# Fitting a nanobody to ClpS

How does a binder hold a surface where greasy side chains lie next to charged ones? Covering the first sheds water favorably, while covering the second is costly unless they receive polar partners. That was the problem posed by ClpS, the Clp protease adapter from Pseudomonadota, at a site made of strands, loops and helices. Every structure, gain and loss here was computed rather than measured.

Target sequence: MLLLNDDYTPMDFVIVVLQKYFGMDRERATRVMLQVHREGMGICGTFPRDIATTKVEQVASFARQHQHPLACVMEEN

Starting nanobody: QVQLVESGGGLVQAGGSLRLSCAASGRNATLVQQGWFRQAQGKEREFVATIQVANGRRYYTNSVKGRFTISRDDATNTVYLQMNSLKPEDTAIYYCAAIARVPNPDTGGILYVRYWGQGTQVTVSS

Predicted starting complex, target first:
């Protein structure tokens, strides 16, 4: 699973999402957030399809609740 | 569902150039990002370059900056990678990738999904 960069979601919010929904500590969440900013997307982890779908929906709901367009991306594999 | 068709790989001498192409097609999908990854023998697949569809913003891994250029044709949804000043270290299978916004058939909501091409071999001889 990946986070896709956008020009509107604050970097601190991306860190919160990575900690809350992907279980990262702050150091790792910061590195992934920087990867998103610098490379256009960042790797959040690998999960079974059912779990990945749930996380996409949770992240989308949480981001929209806070008025952010942040997108979580599934792999087609 | 999105289908990706790559072309342009081959054998080239160090210092040479190649241009990779990847056409994306599919129904009920809106492309948001296209790009290239590569996998050398015995290594994990790594990011090479991506381009955001909406604004044309480009990203490159450090080892290819100044040598590789990503571009796309909006009319055909085709992404290109112009690879110049090739080095033996660039030898790898190059994979086209695309991220698309697609409908979730189970919930009716929107998913973002990354799709992969089959890969094309690039070999740079010294």
């Amino acid at each position: 699973m990946l986070l896709l960069n956008d020009d509107y979601t604050p970097m601190d919010f991306v860190i919160v999402v990575l900690q809350k929904y992907f279980g990262m500590d702050r150091e790792r969440a910061t590195r992934v957030m920087l990867q998103v900013h610098r490379e256009g997307m960042g790797i959040c982890g690998t999960f079974p399809r059912d779990i990945a779908t749930t996380k996409v929906e949770q992240v989308a709901s949480f981001a929209r609740q806070h008025q952010h367009p942040l997108a979580c991306v599934m792999e087609e594999n | 569902q999105v289908q990706l068709v790559e072309s342009g790989g081959g054998l080239v001498q160090a210092g040479g150039s190649l241009r990779l192409s990847c056409a994306a097609s599919g129904r009920n999908a809106t492309l948001v990002q296209q790009g290239w990854f590569r996998q050398a023998q015995g290594k994990e697949r790594e990011f090479v370059a991506t381009i955001q569809v909406a604004n044309g913003r480009r990203y490159y891994t450090n080892s290819v900056k100044g040598r590789f250029t990503i571009s796309r044709d909006d009319a055909t949804n085709t992404v290109y990678l112009q690879m110049n000043s090739l080095k033996p270290e660039d030898t790898a299978i190059y994979y086209c990738a695309a991220i698309a916004r697609v409908p979730n058939p189970d919930t009716g909501g929107i998913l973002y999904v990354r799709y992969w091409g089959q890969g094309t071999q690039v070999t740079v001889s010294s």

Numbering runs sequentially along each chain, without an antibody scheme. Mutations were always in the binder, and each candidate was built on and compared with the reference, the best design up to then.

## 1. p.Gln33Phe/p.Tyr115Val

This pair yielded a binder predicted to grip ClpS less firmly than the reference. Gln33, in CDR1, had grazed target Leu4, Gly40 and Met41, while Tyr115, in CDR3, had rested against target Glu76. The candidate had no reliable pose, so crowding by the new ring and lost packing at 115 were only possibilities.

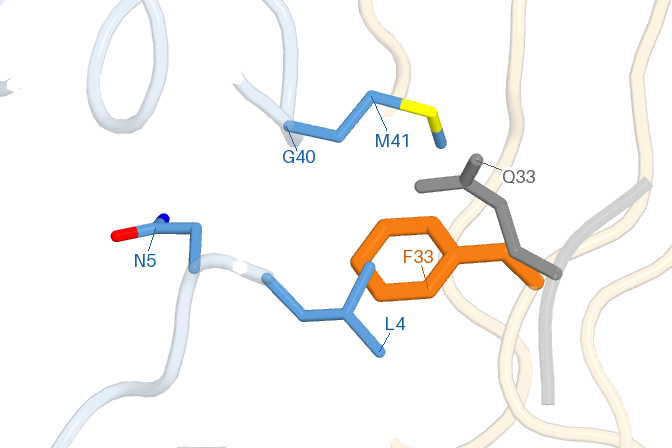
p.Gln33Phe near target Leu4, Gly40 and Met41, with the old side chain gray, the new one orange and target residues blue. Throughout, dashed lines are the polar contacts of just the one model drawn; the text goes by what most predictions agree on, which may be fewer bonds.

## 2. p.Tyr59Arg/p.Tyr112Phe

This variant was predicted to bind less avidly than the reference. Tyr59, in CDR2, had hydrogen-bonded to target Asn5 and leaned on Arg38, Glu39 and Gly40. Tyr112, in CDR3, had covered target Ala71 and Val73. One ring became a flexible cation and the other lost its hydroxyl, but no dependable complex emerged to show what either did.

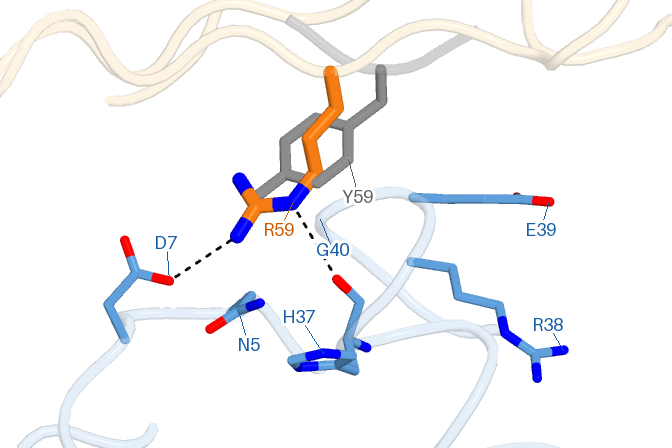
p.Tyr59Arg beside target Asn5, Arg38, Glu39 and Gly40.

## 3. p.Arg57Asn

The computed verdict was a regression from the reference. Arg57, in CDR2, had formed a salt bridge with Asp7 in a target loop. Asparagine is shorter and neutral, and the candidate's placement became uncertain. Since this mutation came alone, it suggested that the charge or reach of arginine mattered here.

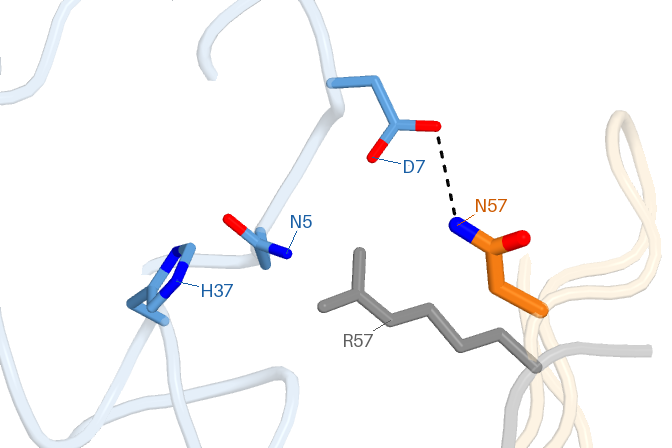
p.Arg57Asn with target Asn5, Asp7 and His37.

## 4. p.Arg58Lys/p.Arg114Met

For this variant, we expected weaker binding than the reference's. Arg58, in CDR2, had no lasting target contact. Arg114, in CDR3, had touched target Leu2, formed a salt bridge with Glu75, and bonded backbone to backbone with Met74 and Glu76. Methionine cannot supply the charge, a plausible cost, although the pair was untested separately and the pose unresolved.

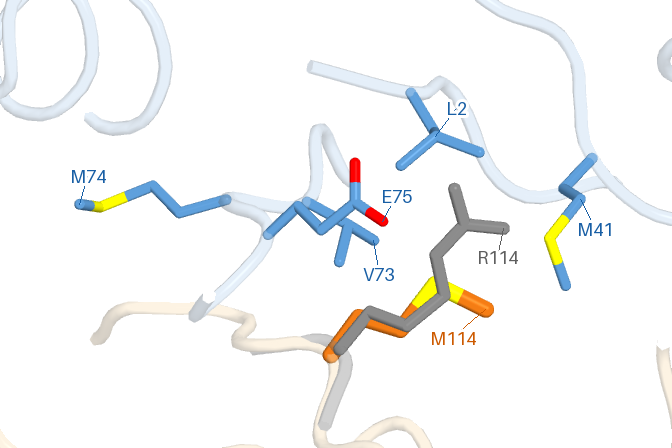
p.Arg114Met near target Leu2, Met74 and Glu75.

## 5. p.Tyr59His/p.Arg114Tyr

These mutations gave a looser predicted grip than the reference's. Histidine offered a smaller ring where Tyr59 had reached target Asn5, and tyrosine removed the positive charge facing target Glu75. Either might have hurt, and the modelled complex was too uncertain to say which.

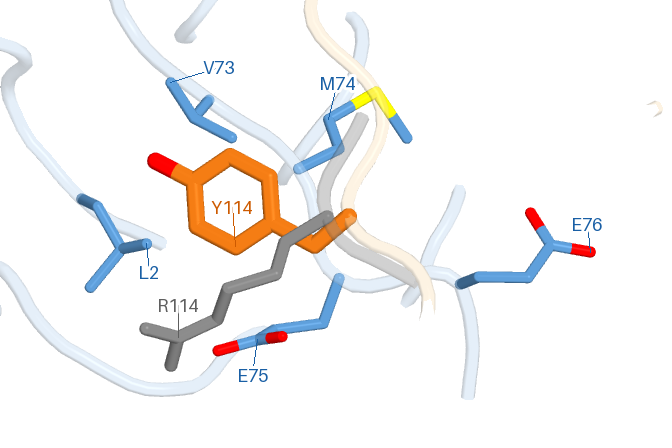
p.Arg114Tyr laid onto the earlier design's pose, near target Leu2, Glu75 and Glu76.

## 6. p.Asn55Ser/p.Thr107Ile

This candidate was expected to bind less avidly than the reference. Asn55, in CDR2, had only brushed target Asp7, as Thr107, in CDR3, had brushed target Glu57. Such faint contacts explained little, and no credible new pose appeared. Still, one polar side chain near an acid had been shortened and another made nonpolar.

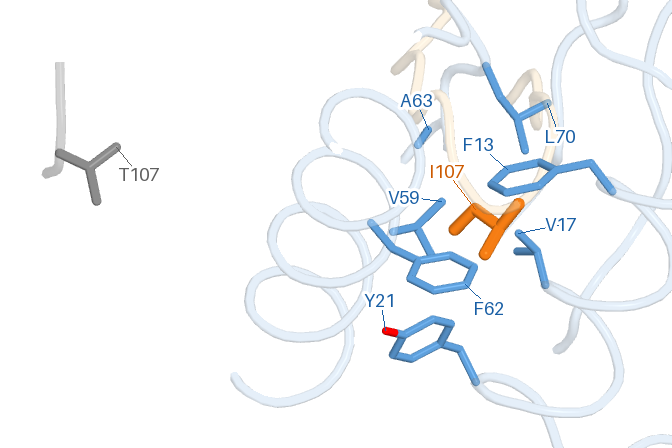
p.Thr107Ile laid onto the earlier design's pose, with target Phe13, Val17, Tyr21 and Phe62 among the residues drawn.

## 7. p.Tyr59Arg/p.Arg114Ala

The prediction was again a step back from the reference. Arginine replaced the ring beside target Glu39, while alanine left only a methyl group where Arg114 had paired with target Glu75. The candidate could not be placed reliably. Losing that salt bridge was a reasonable suspect, though not an isolated one.

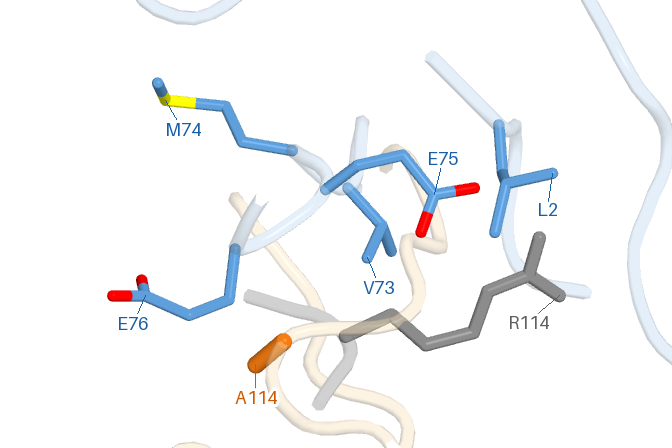
p.Arg114Ala laid onto the earlier design's pose, near target Leu2, Glu75 and Glu76.

## 8. p.Tyr59Asp/p.Tyr112Phe

We expected this pair to bind more weakly than the reference. Phenylalanine preserved the ring that had covered target Ala71 and Val73, but aspartate put a negative charge where Tyr59 had lain against target Glu39. Repulsion was conceivable, though there was no trustworthy pose to check.

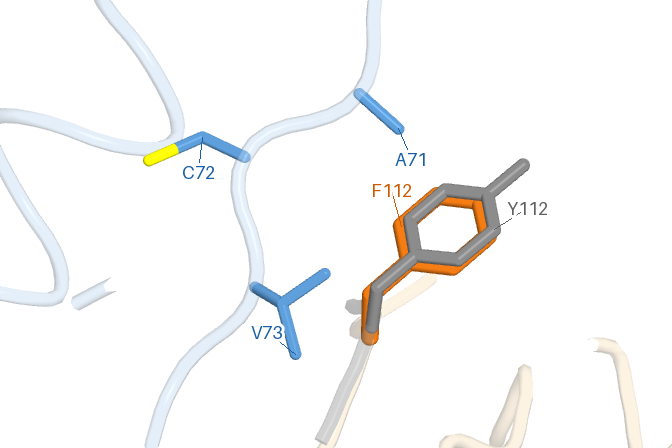
p.Tyr112Phe laid onto the earlier design's pose, beside target Ala71, Cys72 and Val73.

## 9. p.Val32Leu/p.Tyr59Thr

This pair yielded a binder modelled to hold less firmly than the reference. Leucine lengthened Val32, a CDR1 residue that had skimmed target Leu4. Threonine kept a hydroxyl at 59, but perhaps lacked the reach for target Asn5 and the stretch from Arg38 to Gly40. The new contacts remained undetermined.

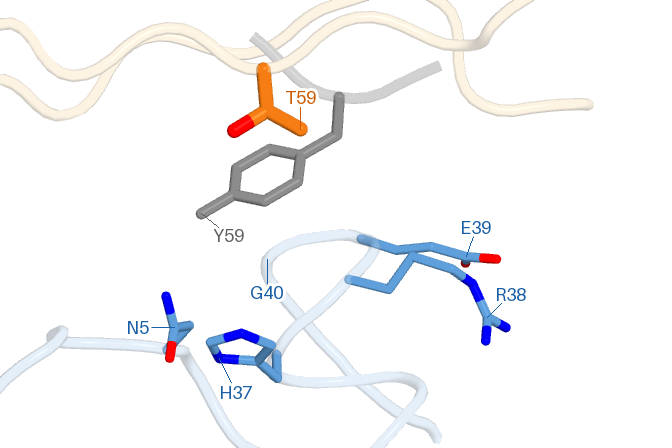
p.Tyr59Thr with target Asn5, Arg38, Glu39 and Gly40.

## 10. p.Tyr112Phe/p.Val113Ile

This variant was predicted to bind far more avidly, and it became the reference. Like the tyrosine, Phe112 covered target Ala71 and Val73 and kept a backbone hydrogen bond with Met74. Ile113 lay against target Glu76, as valine had.

The differences appeared elsewhere. Binder Ile99 gained packing on target Leu4, and binder Leu111 on target Thr53 and Glu57, while binder Phe47 and Thr50 lost their contacts with target Glu39. A slightly greasier CDR3 may have seated better across strands and helix. Phe112 had also appeared in candidates 2 and 8, alongside changes at 59, so neither mutation could take the credit alone.

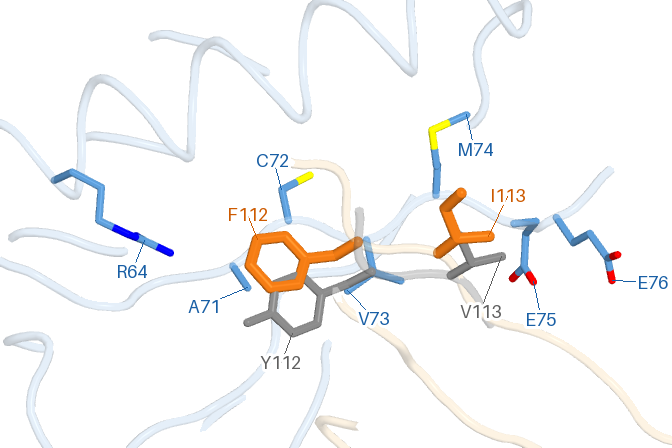
p.Tyr112Phe/p.Val113Ile along target Ala71 to Glu76, with target Arg64.

## 11. p.Phe112Glu/p.Arg114Asn

The computed result was a large regression from the reference. Glutamate put a charge where Phe112 had covered nonpolar target Ala71 and Val73, and asparagine removed the cation paired with target Glu75. Both looked chemically costly, and no convincing pose was found.

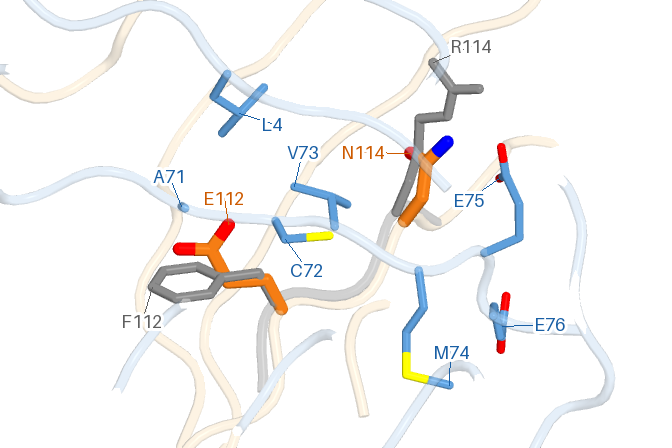
p.Phe112Glu/p.Arg114Asn laid onto the earlier design's pose, along target Ala71 to Glu76.

## 12. p.Tyr59Arg/p.Pro103Arg

Here we expected stronger binding than the reference's, and both mutations were carried forward. Arg59 gave up tyrosine's hydrogen bond to target Asn5 for one to the backbone of target Arg38, while still lying against Glu39 and Gly40. Position 103, in CDR3, made no persistent contact before or after. Binder Phe37, Asn55 and Arg114 lost contacts with target Met41, Asp7 and Leu2, respectively.

Added positive charge may have suited this acid-rich site, but the contacts did not clearly explain the gain. Arg59 had been in candidates 2 and 7 too, so its value probably depended on the rest of the binder.

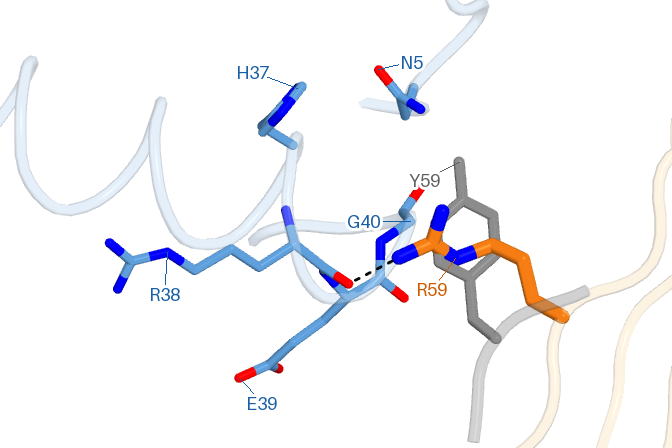
p.Tyr59Arg beside target Asn5, Arg38, Glu39 and Gly40.

## 13. p.Arg59Ser/p.Phe112Leu

These changes gave a far looser predicted grip than the reference's. Serine was probably too short to reach the backbone of target Arg38, and leucine, though nonpolar, lacked the flat face that had covered target Ala71 and Val73. With the pose in doubt, their effects could not be separated.

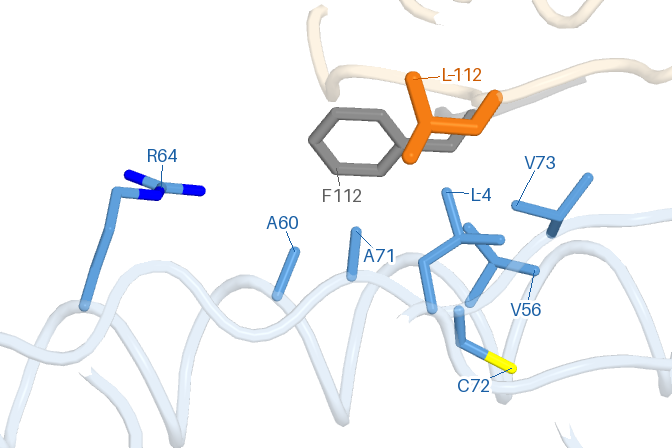
p.Phe112Leu near target Arg64, Ala71 and Val73.

## 14. p.Thr107Leu

This variant was predicted to bind much less avidly than the reference. By now Thr107 was hydrogen-bonded to Glu57 on a target helix, a bond that a leucine side chain cannot make. No settled pose emerged, but this lone mutation suggested a need for a small polar residue, consistent with candidate 6.

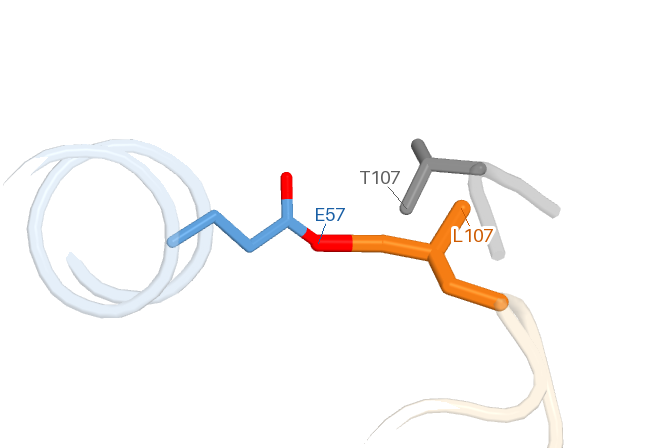
p.Thr107Leu with target Glu57.

## 15. p.Ile110Asn/p.Tyr115Asn

The computed verdict was a steep fall from the reference. Ile110, in CDR3, had lightly touched target Val56, Glu57 and Ala60, and Tyr115 had rested on target Glu76. Two small amides may have sacrificed packing or disturbed the loop, though the candidate's position was too uncertain to tell.

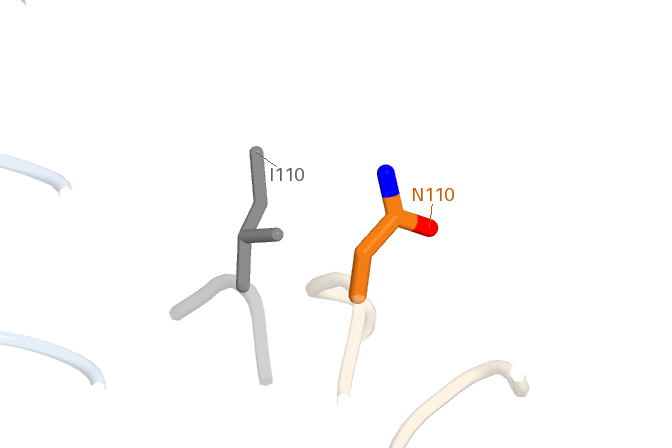
p.Ile110Asn, with no target residue close enough to be drawn.

## 16. p.Arg57Leu/p.Ile99Val

For this pair, we expected much weaker binding than the reference's. Leucine could not keep the salt bridge to target Asp7, echoing candidate 3. Valine trimmed a carbon from Ile99, the CDR3 residue spanning target Leu4 and Val73. Either loss may have contributed, and no reliable complex distinguished them.

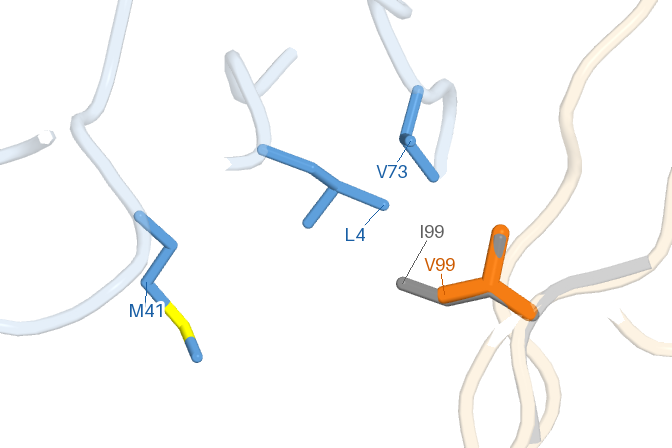
p.Ile99Val near target Leu4, Met41 and Val73.

## 17. p.Gln33Asn

This mutation yielded a binder predicted to grip far more firmly, and it became the reference. Gln33 had only grazed target Leu4 and Met41, whereas the shorter Asn33 sat against Leu4. In CDR2, Gln52 and Asn55 gained hydrogen bonds to target Asp7, and Arg57 now packed against it as well. Removing one methylene may have let both loops settle closer, a reading compatible with the bulky phenylalanine of candidate 1.

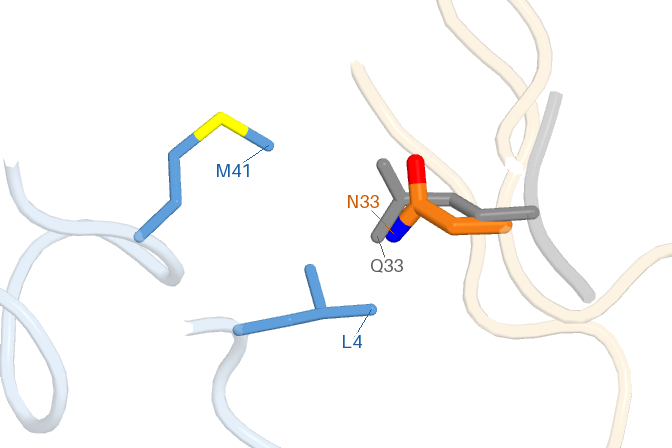
p.Gln33Asn with target Leu4 and Met41.

## 18. p.Val32Ile/p.Gly109Phe

This variant was expected to bind far less avidly than the reference. Val32 had skimmed target Leu4, and Gly109, in CDR3, had skimmed target Glu57. Both grew, and no dependable pose resulted. Crowding, or the loss of glycine's backbone freedom, could have been responsible.

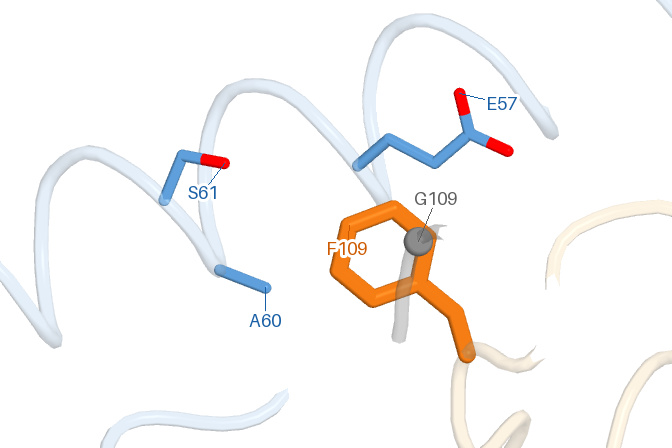
p.Gly109Phe near target Glu57, Ala60 and Ser61.

## What the predictions favored

Candidate 17 was the best overall, with far stronger predicted binding than the start. It carried p.Gln33Asn/p.Tyr59Arg/p.Pro103Arg/p.Tyr112Phe/p.Val113Ile, and its interface was modelled with confidence.

Final nanobody: QVQLVESGGGLVQAGGSLRLSCAASGRNATLVNQGWFRQAQGKEREFVATIQVANGRRRYTNSVKGRFTISRDDATNTVYLQMNSLKPEDTAIYYCAAIARVRNPDTGGILFIRYWGQGTQVTVSS

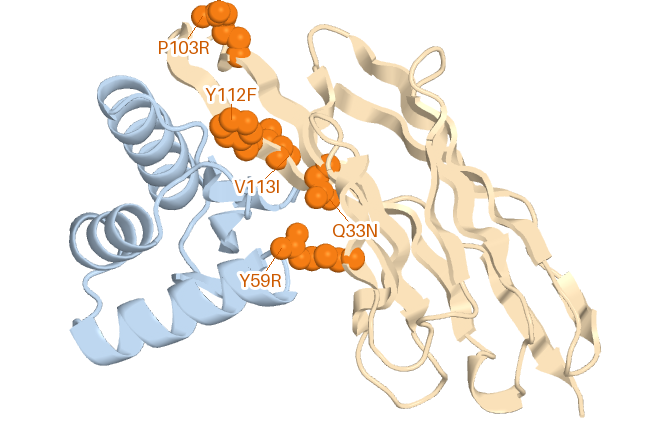
The whole final complex, with the target pale blue, the binder pale orange and side chains that differ from the start as orange spheres.

The predictions favored a CDR3 running along the target's strand, with binder Phe112 and Arg114 making backbone hydrogen bonds to target Met74 and, for Arg114, Glu76. Nonpolar side chains did much of the packing: binder Phe112 on target Arg64, Ala71 and Val73, binder Ile99 on target Leu4 and Val73, and binder Ile110 and Leu111 on the target helix from Thr53 to Ala60. Binder Ile113 and Tyr115 rested on target Glu76.

Around that packing, the predictions favored polar partners for the acids. Target Asp7 took binder Arg57, Gln52 and Asn55; target Glu57 took binder Asn104 and Thr107; and target Glu75 took binder Arg114 and the framework's Trp116. A compact asparagine suited binder position 33. Arginine at 59, finally bonded to the backbone of target His37, was favored only in combination.

The clearest things to avoid were removing the arginine at binder position 57 and putting a greasy side chain at 107. Replacing Arg114, losing the ring at 112 or 115, shortening 59, and adding bulk at 32, 33 or 109 also went with weaker predicted binding, but only in paired mutations, so those warnings were less certain.